# Side-chain swaps in a minibinder against V-type ATP synthase subunit F

The target was subunit F of a Bacillota V-type ATP synthase, or possibly one domain of it. Its site comprised largely hydrophobic strands, bordered by helices and by loops bearing charged residues.

Target sequence: MKMFLISDNNDTKTGLRLAGIEGVVAHKREEVMSALTNALNDRDIGIILLTEKLMDLVYEEVMNIKLRRDYPLIVEIPDRHGTMRDTDKITKYIREAIGLKI

Starting 79-residue binder: PTKSEIRKQNALKAFAEEILKRIAELQDIIDHGGNATEDDYENYEFLLQYMDSIYDFGFFDLGMTPDEVYDLIEEARNN

Structure prediction before any mutation:
């Protein structure tokens, strides 16, 4: 089972590539829908990751796909854009909320 | 759980496994490396946000209880 990323930016693609997750960068609706259609046709892909901006761009299309099939998973992930802000607070809160000691 | 539910939970667990492996690698660099970069700290924090996405998907999209998502994440961490 493979995972496939469709990202609006290269930083997210590069970061997840280091975690062994292959992907493409797409910006326009047509590019996103082409990448999504190709991934849906690949029987080895069990999870498709979409960055937040791209999920917003093709939200209705994704919802229509989910009406017809419940696999592969289509998961929205955070969009990575450079600078830290209040991430220390978010990170600590998340660890406490899910009980992980990482 | 049905075969379909198991298949979906296994896909989510596989995602968690890859993210947790990378988090552990960055944690080791940060704790022991002396060479940790600003990018390493940023990547570490960013990957922790992916655990939130995994939790939300398990709960909202797959209909798992919080305890079931916690167990899935613990299994992923131990693999």
């Amino acid at each position: 089972m493979k995972m496939f990323l469709i990202s609006d930016n290269n930083d997210t693609k590069t970061g997840l590539r280091l975690a062994g997750i292959e992907g493409v960068v797409a910006h326009k609706r047509e590019e996103v829908m082409s990448a999504l259609t190709n991934a849906l046709n690949d029987r080895d892909i069990g999870i498709i990751l979409l960055t937040e901006k791209l999920m917003d761009l093709v939200y209705e299309e994704v919802m229509n796909i989910k009406l017809r099939r419940d696999y592969p998973l289509i998961v929205e992930i955070p969009d990575r854009h450079g600078t830290m802000r209040d991430t220390d607070k978010i990170t600590k809160y998340i660890r406490e909320a899910i009980g992980l000691k990482i | 759980p049905t075969k379909s539910e198991i298949r979906k939970q296994n896909a989510l667990k596989a995602f968690a496994e890859e993210i947790l492996k990378r988090i552990a690698e960055l944690q080791d660099i940060i704790d022991h490396g002396g060479n940790a970069t600003e990018d390493d700290y940023e990547n570490y924090e960013f990957l922790l946000q992916y655990m939130d996405s995994i939790y939300d998907f398990g709960f909202f999209d797959l209909g798992m209880t919080p305890d079931e998502v916690y167990d899935l994440i613990e299994e992923a961490r131990n693999n």

All structures and effects on binding were computed, not measured. Each mutant was made from, and compared with, the best design so far, called the baseline. Swaps always refer to binder residues.

## K8M

K8M, in helix 1, gave a far poorer predicted binder. The lysine had rested against target D70 and L73 and formed a salt bridge with D70. The mutant could not be placed reliably, suggesting that this polar contact helped anchor the helix.

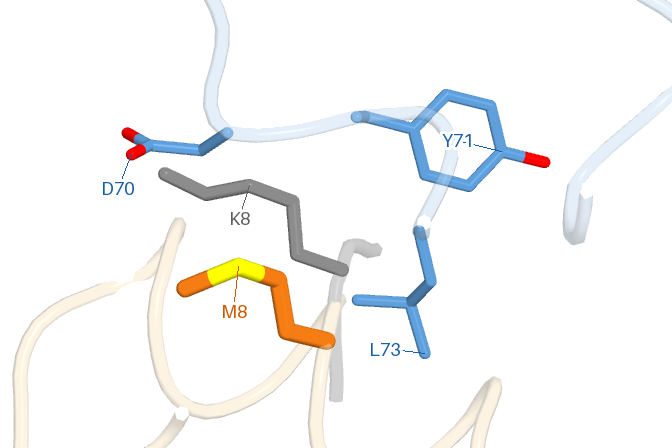
K8M beside target D70, Y71 and L73, with the old side chain gray, the new one orange and target residues blue. Here and below, any dashes link polar atoms that lie close in one sampled model; the discussion ignores those that don't recur across predictions.

## Y50V

Y50V, in helix 2, produced a far better predicted binder and became the baseline. Tyrosine had contacted target L16, I77 and P78, whereas valine kept only P78. Binder F46 now reached target L16, and binder D39 formed a salt bridge with target R80. The smaller side chain may have let the helix settle more favorably.

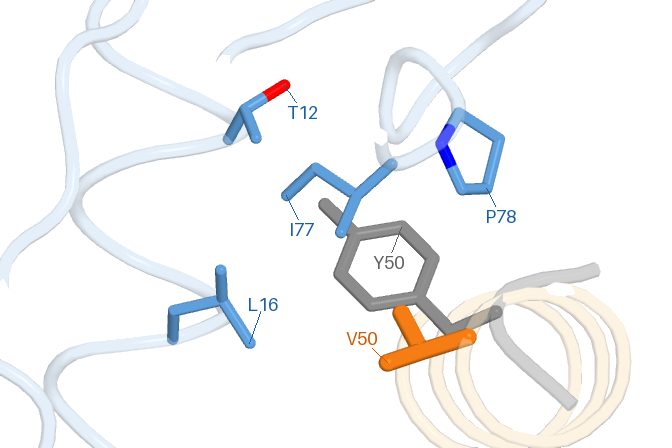
Y50V with target T12, L16, I77 and P78.

## F57M

The helix 2 mutant F57M was a far poorer predicted binder. Phenylalanine had covered target L73 and V75, but methionine reached only V75, and binder A11 also lost L73. A new hydrogen bond from binder S53 to the target E76 backbone did not compensate. A flat ring probably suited this strand better than a flexible chain.

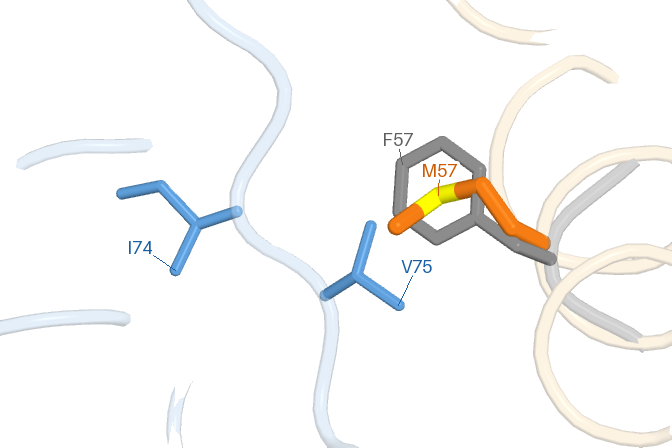
F57M with target I74 and V75, the old binder overlaid on the new pose.

## A11I

A11I, in helix 1, yielded a comparable predicted binder and was not kept. Isoleucine retained target L73 but traded I47 for Y71. Binder S4 and K8 also gained contacts with target Y71, without net benefit.

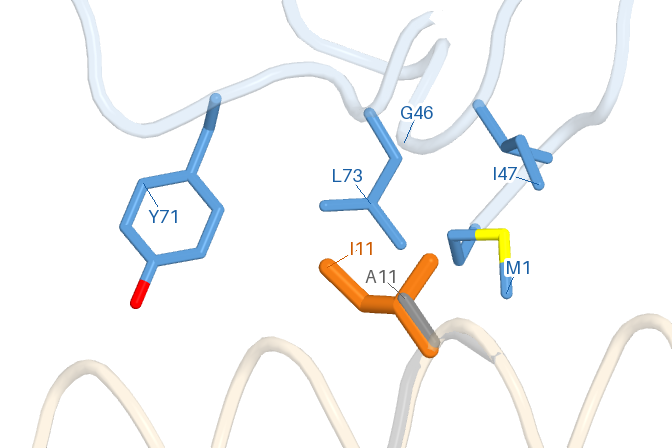
A11I with target I47, Y71 and L73, shown in the new pose.

## L12E and D61L

Together, L12E and D61L made a far poorer predicted binder. Binder L12 had grazed target I47 and L73, while binder D61 had formed a salt bridge with target K66. No dependable pose emerged, which could reflect the charge introduced near hydrophobic residues, the lost bridge, or both.

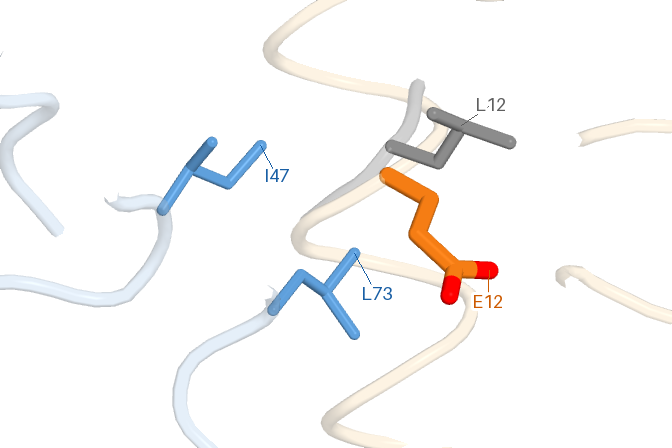
L12E overlaid on the earlier pose, beside target I47 and L73.

## E42I

The E42I mutant was neither a better nor a poorer predicted binder, so the baseline stood. In helix 2, glutamate had only brushed target R80 and H81. Isoleucine leaned against R80, a contact that apparently added little.

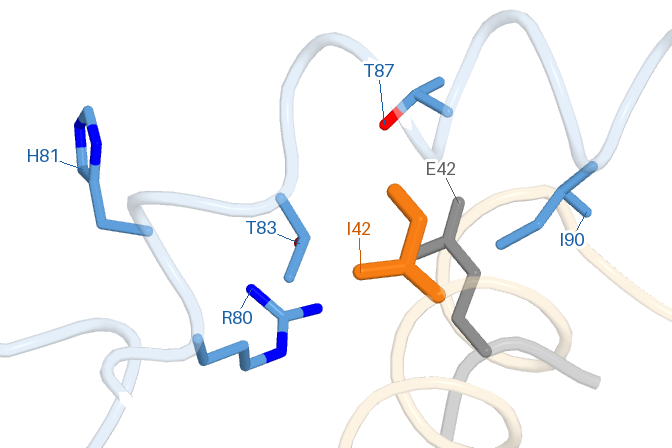
E42I with target R80, H81, T83, T87 and I90.

## Q49M

Q49M gave a similar predicted binder and was set aside. Methionine preserved this helix 2 position's contact with target P78 and added G82, but the extra reach along the loop brought no evident advantage.

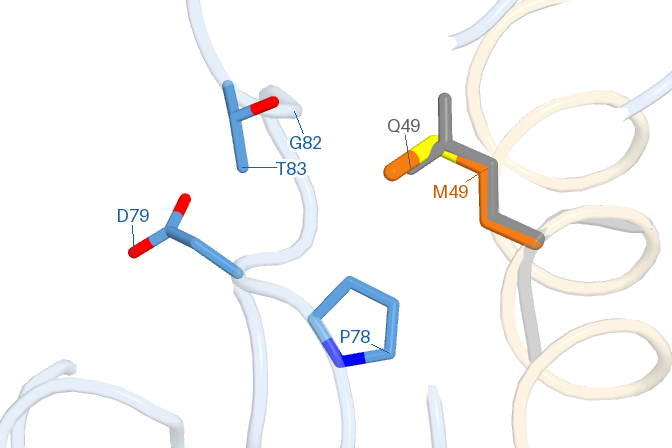
Q49M with target P78, D79, G82 and T83, shown in the new pose.

## Q49G

Q49G made a better predicted binder and joined Y50V in the baseline. Glycine gave up most of the contact with target P78. Binder S53 gained a hydrogen bond to the target E76 backbone, while binder N43 lost one to target R80. Removing the side chain may have eased the helix's approach to the strand.

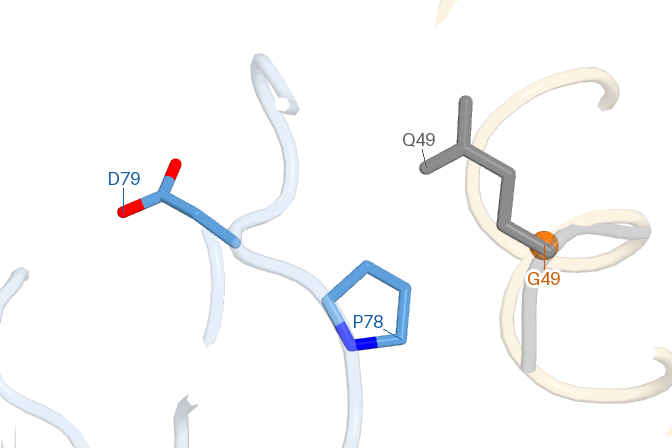
Q49G with target P78 and D79.

## L12H and D39P

Combining L12H with D39P resulted in a far poorer predicted binder. Binder L12 had lightly touched target I47 and L73, and binder D39 had held target R80 through a salt bridge and a backbone hydrogen bond. The mutant had no reliable placement. Proline removes the charge and constrains the backbone, but the polar histidine could also have contributed.

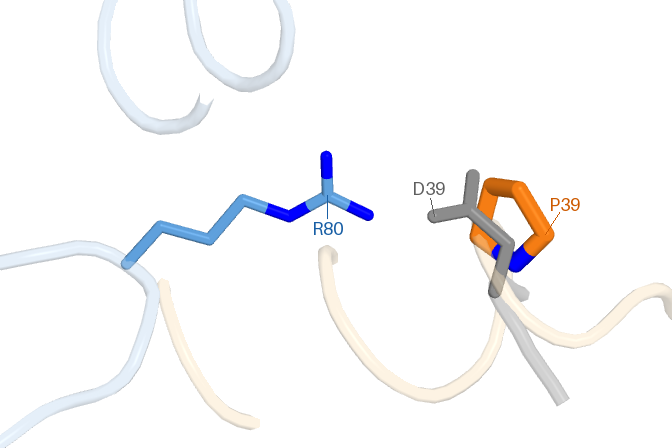
D39P overlaid on the earlier pose, beside target R80.

## R7D and V50I

The mutant carrying R7D and V50I was a far poorer predicted binder. Aspartate stayed against target Y71 and added a backbone hydrogen bond, while isoleucine extended from target P78 to L16 and I77. Binder F46 lost target P78, although other contacts formed. Crowding at position 50 would fit the earlier tyrosine result, but the charge reversal at position 7 was not tested separately.

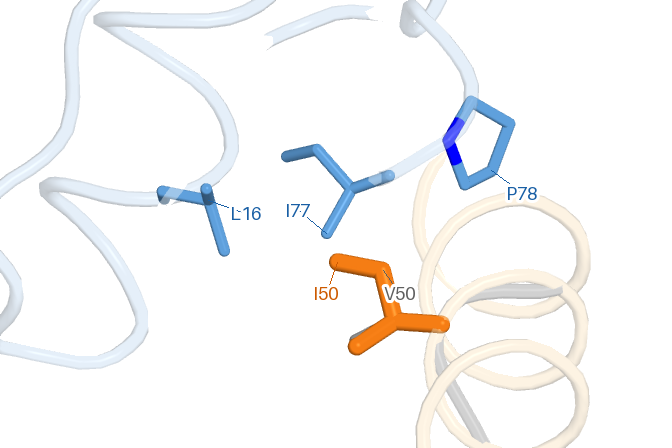
V50I with target L16, I77 and P78, shown in the new pose.

## F15W and E42R

F15W with E42R produced a far poorer predicted binder. In helix 1, tryptophan kept target M3, I47 and L49, lost I21, and reached V75 and I77. Arginine formed a salt bridge with target D11 but lay near the positive target R80. Excess bulk and charge repulsion were both plausible causes.

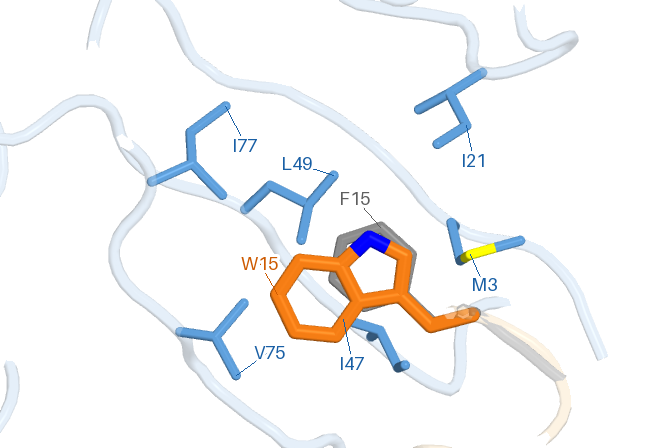
F15W with target M3, I21, I47, L49, V75 and I77, shown in the new pose.

## A11L and R22K

Pairing A11L and R22K, both in helix 1, gave a poorer predicted binder. Leucine added target M1 and Y71 to I47 and L73, and lysine kept arginine's contacts with target L18 and A19. The contacts did not explain the decline.

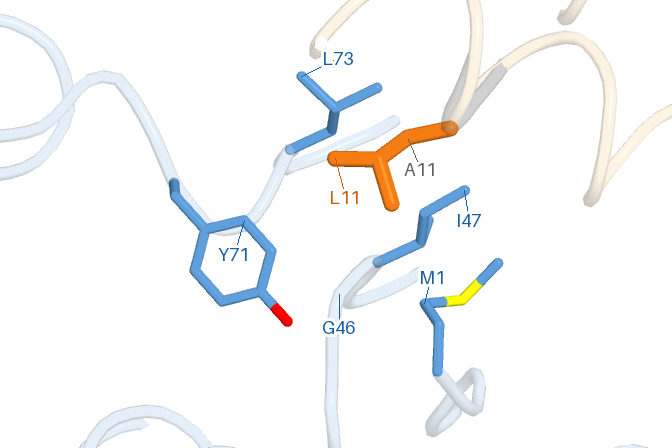
A11L with target M1, I47, Y71 and L73, shown in the new pose.

## F57G

With F57G, the design became a far poorer predicted binder. Glycine lost target L73 and scarcely reached V75. The binder shifted, gaining some packing elsewhere but losing the S53 hydrogen bond to target E76 and the D61 salt bridge to target K66. As with F57M, the ring appeared important for seating helix 2.

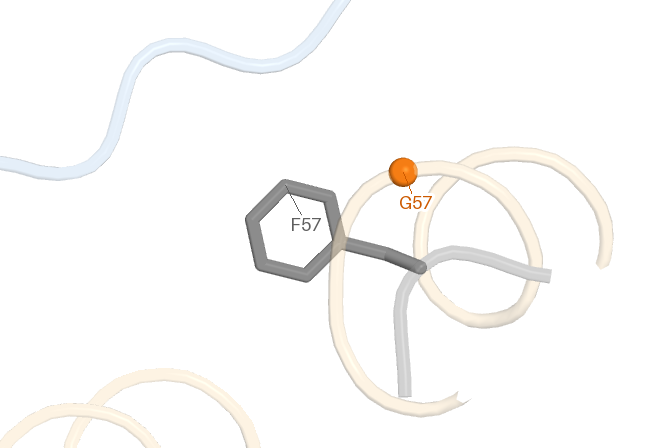
F57G in the new pose, with no target residue near enough to draw.

## I19V and D61V

The I19V and D61V mutant was a far poorer predicted binder. Binder I19 had skimmed target L16, A19 and I21, and binder D61 had paired with target K66. Neither valine maintained contact with the target. The lost salt bridge was a likely contributor, although no mutant changed D61 alone.

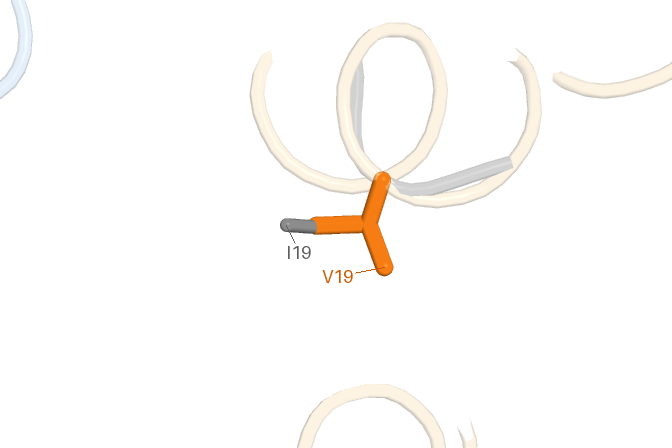
I19V in the new pose, with no target residue close enough to show.

## K8Y and N43D

K8Y plus N43D yielded a poorer predicted binder. Tyrosine replaced the salt bridge to target D70 with a hydrogen bond and added packing against Y71, while binder S4 lost its bond to D70. Binder D43 and E42 both gained salt bridges to target R80. Losses around target D70 may have outweighed these gains, but the swaps were not separated.

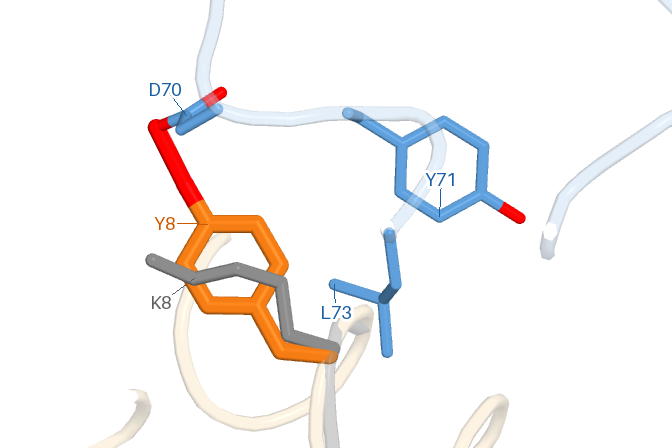
K8Y with target D70, Y71 and L73, shown in the new pose.

## F15L and E18A

F15L and E18A together made a better predicted binder, and both entered the baseline. Leucine retained target M3, I47 and L49 but released I21, while alanine kept little of glutamate's contact with M3. The binder repositioned, its V50 gaining target I77 and its F46 losing target G15. Less bulk, or less charge beside a hydrophobic surface, may have helped; neither swap could be credited alone.

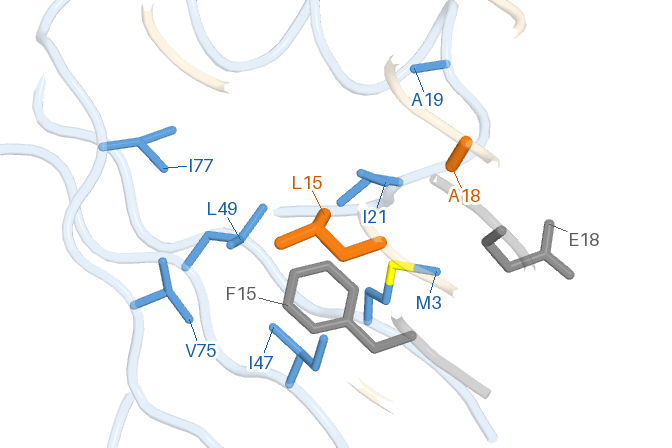
F15L and E18A with target M3, A19, I21, I47 and L49.

## A18V

A18V gave an essentially equivalent predicted binder and was not retained. Alanine had only grazed target M3 and A19, whereas valine sat against both and I21. Either small nonpolar residue seemed acceptable here.

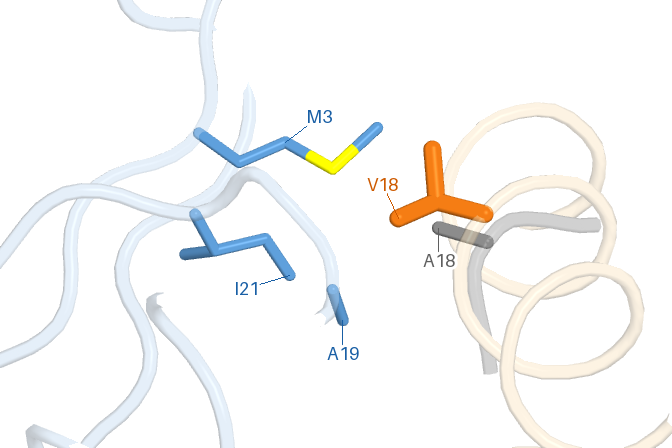
A18V with target M3, A19 and I21.

## Final design and target preferences

The best design carried F15L, E18A, Q49G and Y50V. It was a far better predicted binder than the start, with a confidently modelled interface.

Final sequence: PTKSEIRKQNALKALAEAILKRIAELQDIIDHGGNATEDDYENYEFLLGVMDSIYDFGFFDLGMTPDEVYDLIEEARNN

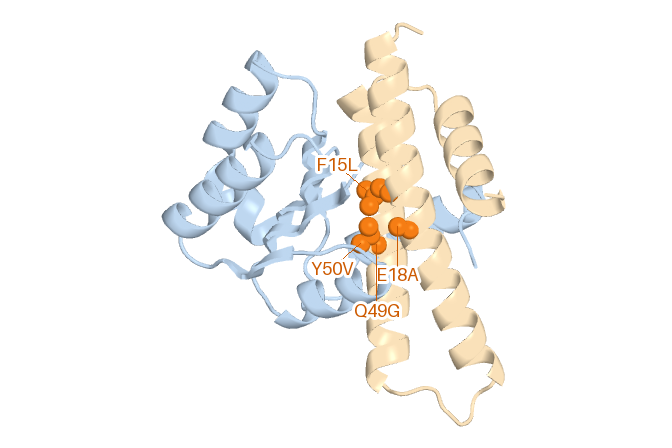
The final complex, with the target pale blue, the binder pale orange and side chains differing from the start as orange spheres.

The predictions favored a hydrophobic center with limited bulk. Binder L15 covered target M3, I47 and L49, and binder V50 met target I77 and P78, with glycine at binder position 49 and alanine sufficient at 11 and 18. Aromatic rings had specific places: binder F57 on target L73 and V75, and binder F46, which was never varied, between target L16 and the R80 loop.

Around this center, the predictions favored complementary charges: binder K8 opposite target D70 and, on evidence from paired swaps only, binder D39 and D61 opposite target R80 and K66, respectively. They disfavored removing these charges, losing the ring at position 57 or placing tyrosine at 50. Enlarging a side chain to add contacts did not by itself make a better predicted binder.